A phenylalanine sits on a loop of the Proteinase inhibitor I42 chagasin domain-containing protein from Methanofollis, and a 74-residue helical minibinder gathers its side chains around that ring. Here we mutate the binder, building each trial on the best design so far. Every structure and every effect on binding is a computed prediction, with nothing measured in the lab.

The target sequence: MKAWICLFLMAAAITAGCTGAPESVTVGVEENGTEVAVALGGQVTIRLPEDPSTGDEWQTDLSDGLVVVDERRTPGWREWTVEAFEPGTHRFSAYLTGRFDPPSSAEEWYTISLRFVG

The starting binder: SEERERRIREGLEEFLRIVEELKNPEVLREVTYRELRAIAIYYYAILPGNERAARIYRRKMKFLYQEKLRLSRQ

In silico complex, binder last:
Amino acid sequence: MKAWICLFLMAAAITAGCTGAPESVTVGVEENGTEVAVALGGQVTIRLPEDPSTGDEWQTDLSDGLVVVDERRTPGWREWTVEAFEPGTHRFSAYLTGRFDPPSSAEEWYTISLRFVG
Amino acid sequence: SEERERRIREGLEEFLRIVEELKNPEVLREVTYRELRAIAIYYYAILPGNERAARIYRRKMKFLYQEKLRLSRQ
């Protein structure tokens, strides 16, 4: 059982994208409302300001084929590293609210389209 | 066609066997995100157009990514 997964993973790991789009990109508030291209198999880091003393934090809503693979909090900032397990354009959305507040109460919004090209 | 549906069923069965192996935390910790993504993209290409298979595929991939992230924080 484990042996055949290892063989599969070795074979699958040989695949590479040759699209000209970057394999890694970092975006922030300057890219709000825009679309950014990234190689399929690449990662995007979204870095947004967040002040924990306000009691608000970013609540995220991601397209079905977009997943978070790392999340970091540093003083004044929140970061998510995401990747897509499906090709195409995916949406990362975030709303700055209290942890249990509905999205409709948010005073700040972030939306970015991530086009994963293969 | 009957052959297309058989191929989809066989591909989904194979995918689910891989998912069961990856549910083992020892295995999931050792697999890299690059490898997990390669599995996902491969089966996305094999499970064409069938909405039931796509829903199962997405649910399983989301679960594995969420578990891998959770394990990385322990």
């Amino acid at each position: 059982m484990k042996a055949w997964i290892c063989l599969f993973l070795m074979a699958a790991a040989i695949t590479a994208g040759c699209t000209g789009a970057p394999e890694s990109v970092t975006v922030g508030v300057e890219e709000n409302g825009t679309e950014v291209a990234v190689a399929l198999g690449g990662q995007v880091t979204i870095r947004l300001p967040e002040d924990p003393s306000t009691g608000d934090e970013w609540q995220t809503d991601l397209s079905d084929g977009l997943v978070v693979v790392d999340e970091r909090r540093t003083p004044g900032w929140r970061e998510w590293t995401v990747e897509a397990f499906e090709p195409g354009t995916h949406r990362f959305s975030a709303y700055l609210t209290g942890r249990f507040d509905p999205p409709s109460s948010a005073e700040e919004w972030y939306t970015i389209s991530l086009r994963f090209v293969g | 066609s009957e052959e297309r549906e058989r191929r989809i069923r066989e591909g989904l069965e194979e995918f689910l066997r891989i998912v069961e192996e990856l549910k083992n935390p020892e295995v999931l910790r050792e697999v890299t995100y690059r490898e997990l993504r390669a599995i996902a993209i491969y089966y996305y290409a094999i499970l064409p157009g069938n909405e039931r298979a796509a829903r199962i595929y997405r649910r399983k991939m989301k679960f594995l990514y969420q578990e891998k992230l959770r394990l990385s924080r322990q």

That phenylalanine is the target's F85, and the binder meets it with A40 on helix 3 and Y57, M61, K62 and Y65 on helix 4. Around it lie the target's acidic D64, E83 and E86, and a strand running from V67 to E71. A target helix offers another hydrophobic patch, W4, F8 and L9, which faces binder helices 1 and 3. All mutations below are in the binder.

## Trial 1: K62R

K62R, on helix 4, leaves predicted affinity about where it was. The lysine forms a salt bridge with the target's D64 and rests against F85. Arginine touches both, but trades the salt bridge for hydrogen bonds to the backbone of S63 and D64. It looks like an even exchange, and K62 stays.

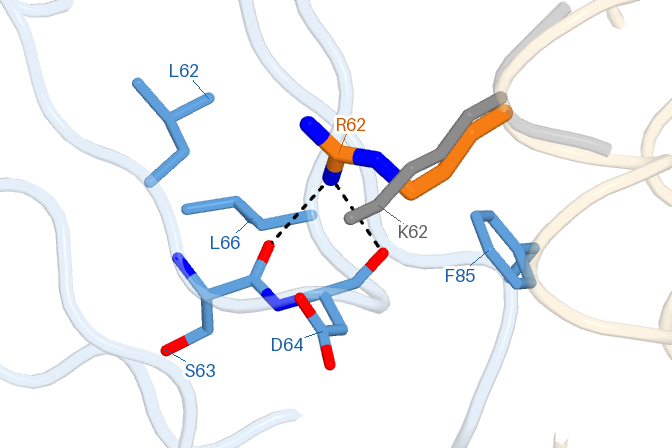
K62R near the target's S63, D64 and F85, with the old side chain in gray, the new one in orange and target residues in blue. The close-ups each come from a single predicted structure, whose polar contacts are dashed; the description keeps to bonds found in a majority of the models.

## Trial 2: L47I

L47I is predicted to stabilize the complex and is carried forward. Position 47 lies in the loop between helices 3 and 4, where neither side chain makes lasting contact with the target. Elsewhere, the binder's I18 gains contact with the target's F8, and its I41 with F85. The benefit may be indirect, with the β-branched isoleucine adjusting how the helices sit.

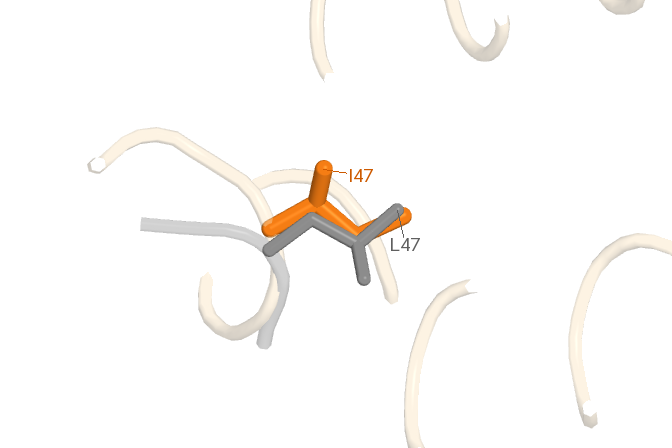
L47I, with no target residue near enough to draw.

## Trial 3: L69F

With L69F on helix 4, predicted affinity is essentially unchanged. Leucine only grazes the target's V68, V69 and D70, while phenylalanine settles against V69 and D70. However, the binder's I41 loses its packing against the target's F85, as does K62 against D64 and F85. The gain and losses plausibly cancel, and L69 is retained.

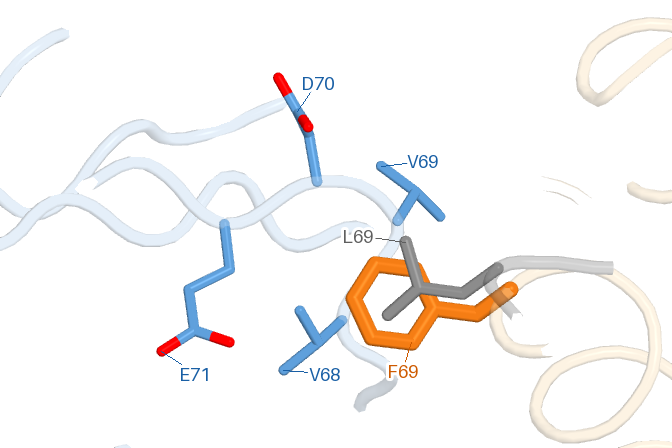
L69F beside the target's V68, V69, D70 and E71.

## Trial 4: I39W

I39W is predicted to destabilize the complex severely. Isoleucine on helix 3 nestles against the target's F8 and L9, and with tryptophan there the binder can no longer be placed reliably. Both residues are hydrophobic, so the likely problem is an indole too large for the space. I39 stays.

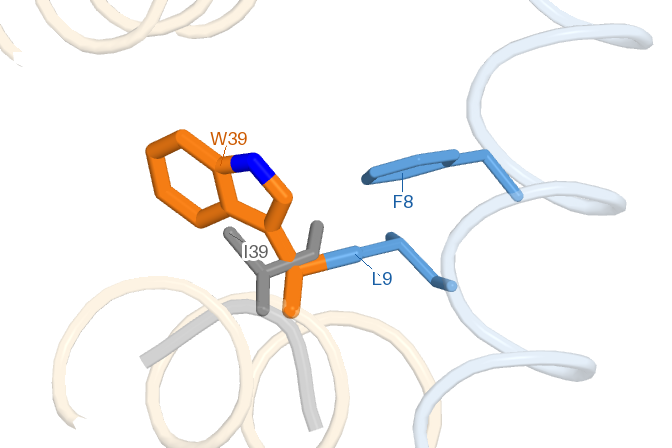
I39W next to the target's F8 and L9.

## Trial 5: M61F

Predicted affinity falls sharply with M61F. Methionine reaches from helix 4 to the target's F85, while the mutant yields no trustworthy arrangement of the two proteins. Aromatic rings often pair well, but a flexible methionine can probably fit around F85 in a way that a rigid ring cannot. The mutation is dropped.

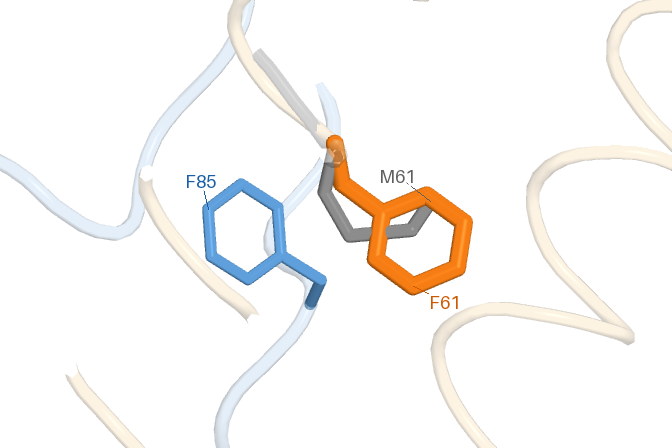
M61F and the target's F85.

## Trial 6: I41Y

I41Y, on helix 3, raises predicted affinity and joins the best design so far. Isoleucine touches the target's L40 and F85. Tyrosine keeps both, extends to I14 and E86, and hydrogen bonds to the backbone of A84. This spot appears to offer both room for a ring and a partner for its hydroxyl.

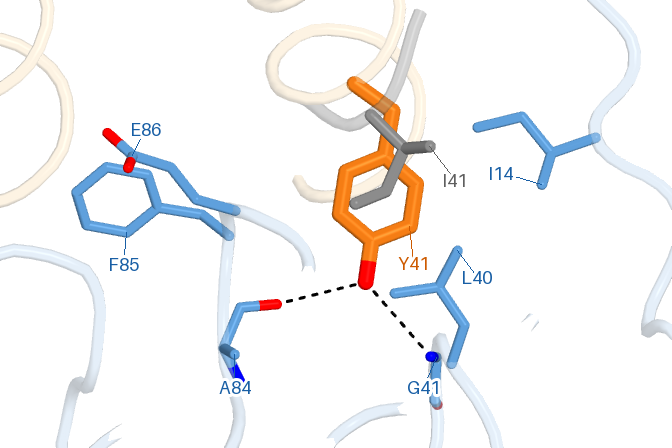
I41Y among the target's I14, L40, A84, F85 and E86.

## Trial 7: R37H/Y43A/M61E

Together, R37H/Y43A/M61E cause a large drop in predicted affinity and are discarded. Beforehand, R37 on helix 3 forms a salt bridge with the target's E83 and a hydrogen bond to its G41 backbone, while Y43 covers the target's F8 and M61 its F85. The variant has no dependable binding mode. Histidine may be too short, alanine removes a ring, and glutamate brings charge to a hydrophobic contact, but their effects cannot be separated.

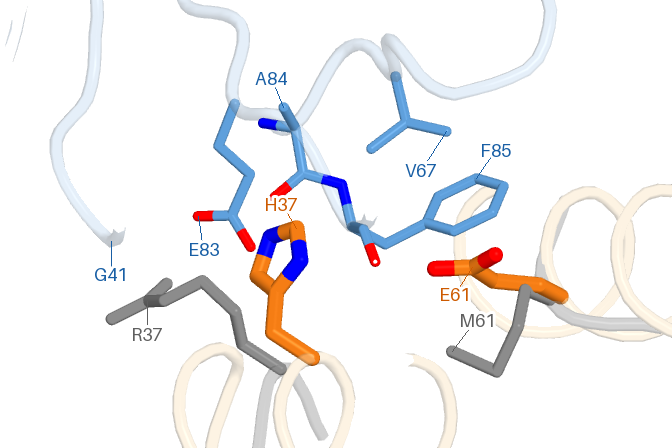
R37H and M61E near the target's G41, E83 and F85, with the variant laid onto the earlier design's pose.

## Trial 8: Y33R

Y33R is predicted to destabilize the complex greatly. The helix 3 tyrosine lies against the target's V69 and hydrogen bonds to that residue's backbone. With arginine, the binder's position becomes uncertain. A flexible, charged side chain is presumably a poor substitute for a flat ring on this strand, and Y33 remains.

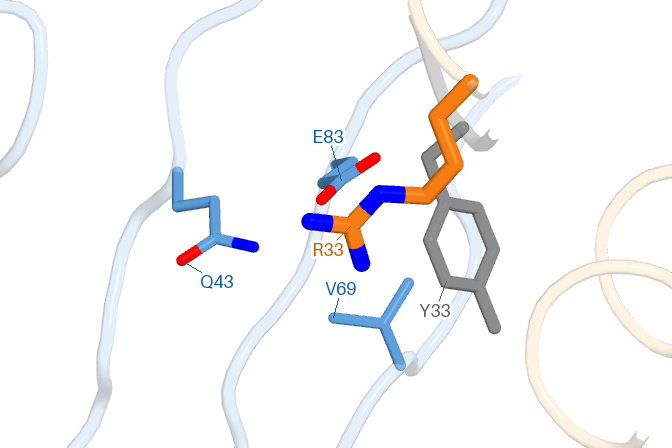
Y33R with the target's Q43, V69 and E83.

## Trial 9: R73Q

R73Q makes little difference to predicted affinity and is not adopted. At the end of helix 4, arginine forms a salt bridge with the target's E71 and a hydrogen bond to its backbone. Glutamine merely brushes E71, and the binder's Y41 also loses contact with the target's E86. Salt bridges at the rim of an interface often add little because water competes for both charges, which may apply here.

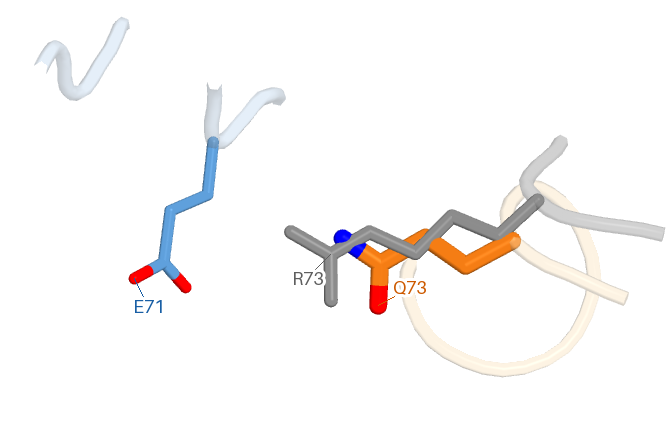
R73Q beside the target's E71.

## Trial 10: V27Y

Predicted affinity holds steady with V27Y on helix 2. Valine skims the target's I5, and tyrosine finds no consistent partner, although the binder's A38 picks up contact with the target's A12. Position 27 seems too peripheral for a ring to help, so valine stays.

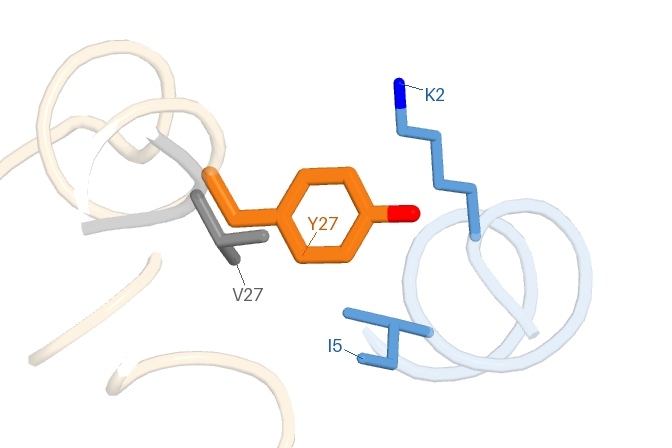
V27Y near the target's K2 and I5.

## Trial 11: R37L/A40R/L69M

R37L/A40R/L69M lowers predicted affinity steeply and is set aside. No reliable complex emerges, so the old contacts are our only guide. Leucine cannot reproduce R37's polar bonds to the target's G41 and E83. Arginine brings bulk and charge where the small A40 meets the target's F85, and methionine replaces a leucine now resting on the target's V68. Position 69 accepted phenylalanine earlier, making the other two mutations likelier causes, though neither is tested alone.

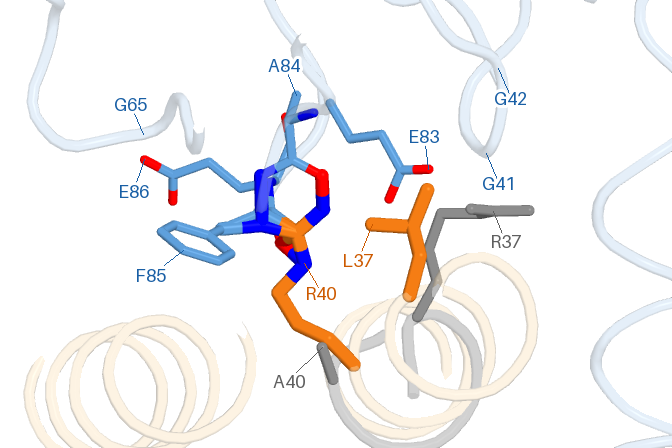
R37L and A40R by the target's G41, E83, A84 and F85.

## Trial 12: I18E

I18E is predicted to be strongly destabilizing. Isoleucine on helix 1 leans on the target's W4, and with glutamate the binder finds no well-defined placement. The probable cost is stripping water from a charge to put it against an aromatic patch. The glutamate is not kept.

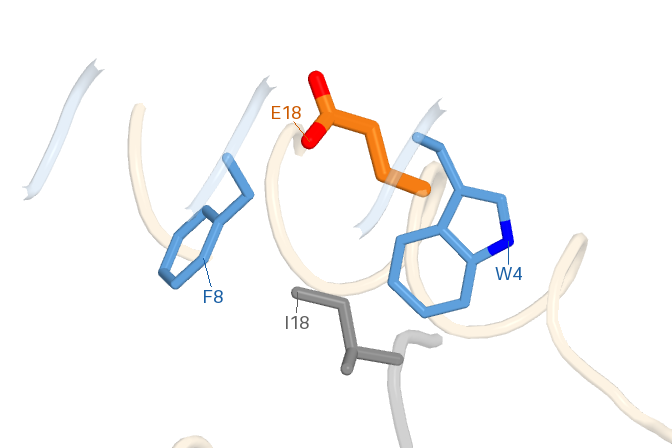
I18E near the target's W4 and F8, with the variant overlaid on the earlier design's pose.

## Trial 13: Y33I/M61V/Y65I

With Y33I/M61V/Y65I, predicted affinity falls a long way. Y33 normally holds the target's V69 and M61 its F85, while Y65 spans the target's V67, V69, E83 and F85 and hydrogen bonds to E83. The variant cannot be positioned with confidence and is dropped. Its shorter, branched side chains are all hydrophobic, suggesting that reach, shape or hydrogen bonding matters too, but no single mutation can take the blame.

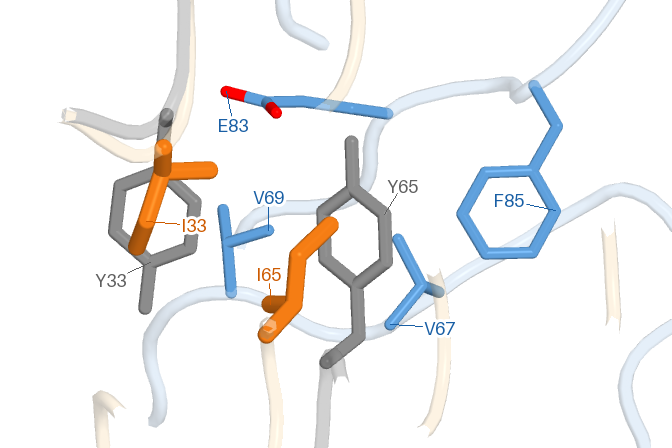
Y65I and Y33I with the target's V67, V69, E83 and F85.

## Trial 14: E35V

E35V, on helix 3, is predicted to be roughly neutral. Glutamate and valine both lie against the target's L9, so this contact apparently depends on the side chain's carbons more than its charge. The binder's L22 also reaches the target's W4, without a clear benefit. E35 stays.

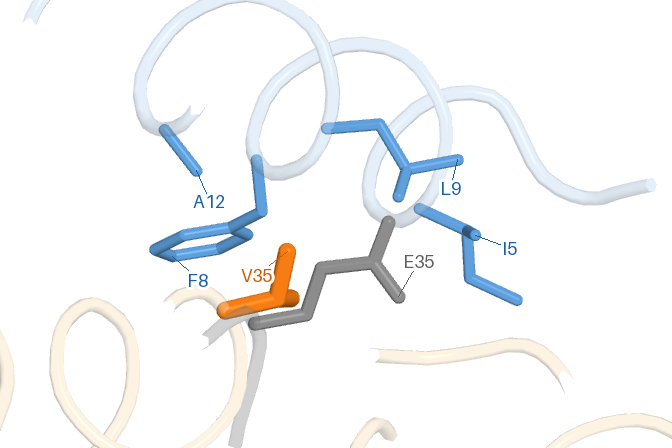
E35V alongside the target's I5, F8, L9 and A12.

## Trial 15: I18L/A54L/S72L

I18L/A54L/S72L is predicted to stabilize the complex, and all three mutations are carried forward. Position 18 stays hydrophobic but shifts from the target's W4 to F8. On helix 4, neither A54 nor S72 has a steady partner; L54 just reaches the target's E86, and L72 still has none. The binder's R58 also gains a salt bridge to the target's D64. Repacking, that new bridge or a steadier helix could each contribute, so the credit belongs to the set.

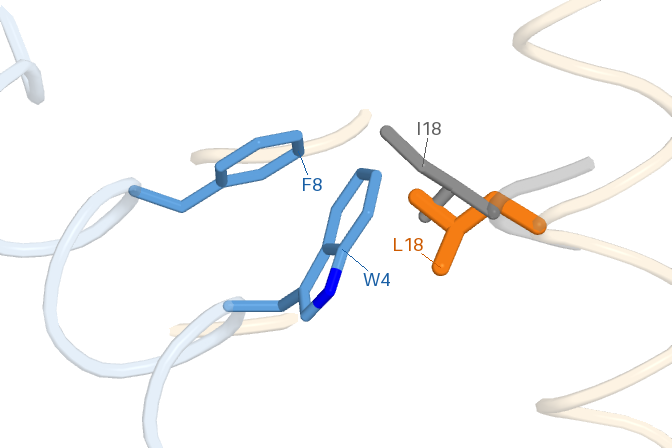
I18L next to the target's W4 and F8.

## Trial 16: R73Q

R73Q, now tried on the updated design, again leaves predicted affinity about level. By this point arginine has only glancing contact with the target's E71, and glutamine is similarly loose near D70 and E71. There seems to be little to lose or gain, and R73 remains.

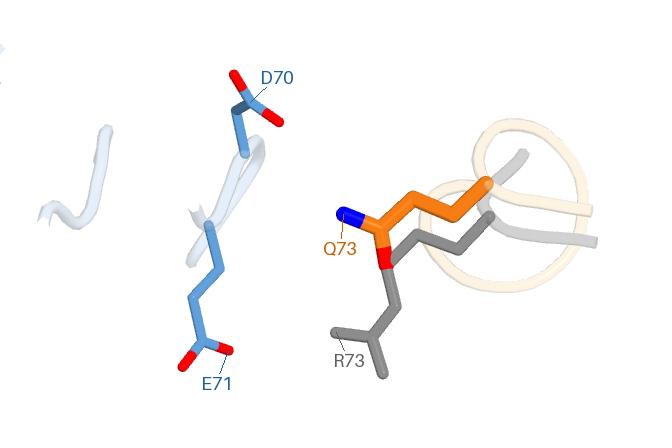
R73Q near the target's D70 and E71.

## Trial 17: R58Y

R58Y brings a large fall in predicted affinity. From helix 4, arginine lies across the target's D64, F85 and E86, forming salt bridges with both acids. The tyrosine variant has no convincing bound arrangement. A neutral ring cannot balance those charges, which likely explains the loss, and R58 is retained.

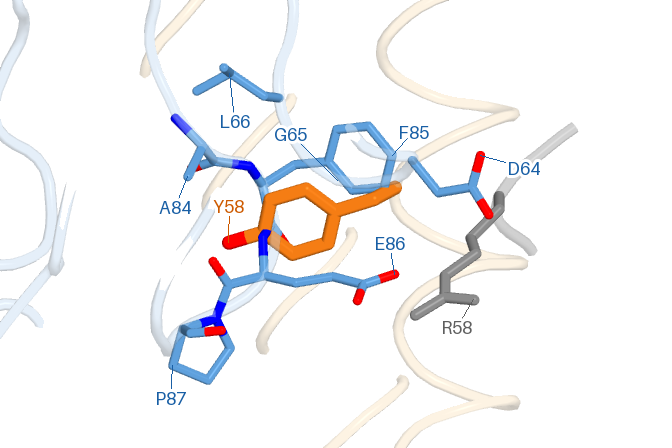
R58Y by the target's D64, F85 and E86, with the variant placed on the earlier design's pose.

## What this target wants

The best design overall comes from trial 15 and carries I18L/I41Y/L47I/A54L/S72L. Its predicted affinity is far above that of the start, and its interface is modelled with confidence.

The final sequence: SEERERRIREGLEEFLRLVEELKNPEVLREVTYRELRAIAYYYYAIIPGNERALRIYRRKMKFLYQEKLRLLRQ

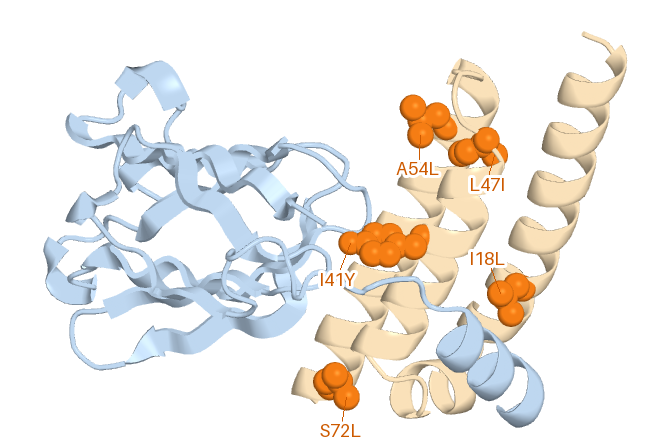
The whole final complex, with the target in pale blue, the binder in pale orange and side chains that differ from the start as orange spheres.

The predictions favor a close fit around the target's F85. The binder supplies a small A40, a flexible M61 and tyrosines at 41, 57 and 65 that combine packing with hydrogen bonds. The nearby acids appear to want positive partners, with the binder's R58 between the target's D64 and E86, K62 beside D64, and R37 at E83. Single mutations support the choices at 41, 58 and 61, whereas 37, 40 and 65 change only in groups and 57 is untested.

On the target's helix, the predictions favor medium-sized hydrophobic side chains, such as leucine or isoleucine at binder position 18 and isoleucine at 39. Against the target's V69, they favor tyrosine at 33. Away from the interface, isoleucine is preferred to leucine at 47, while the single substitutions tried at 27, 35, 62, 69 and 73 matter little.

The changes to avoid, on these predictions, are bulky rings at 39 or 61, glutamate at 18, arginine at 33, and trading the positive charge at 58 for a neutral ring.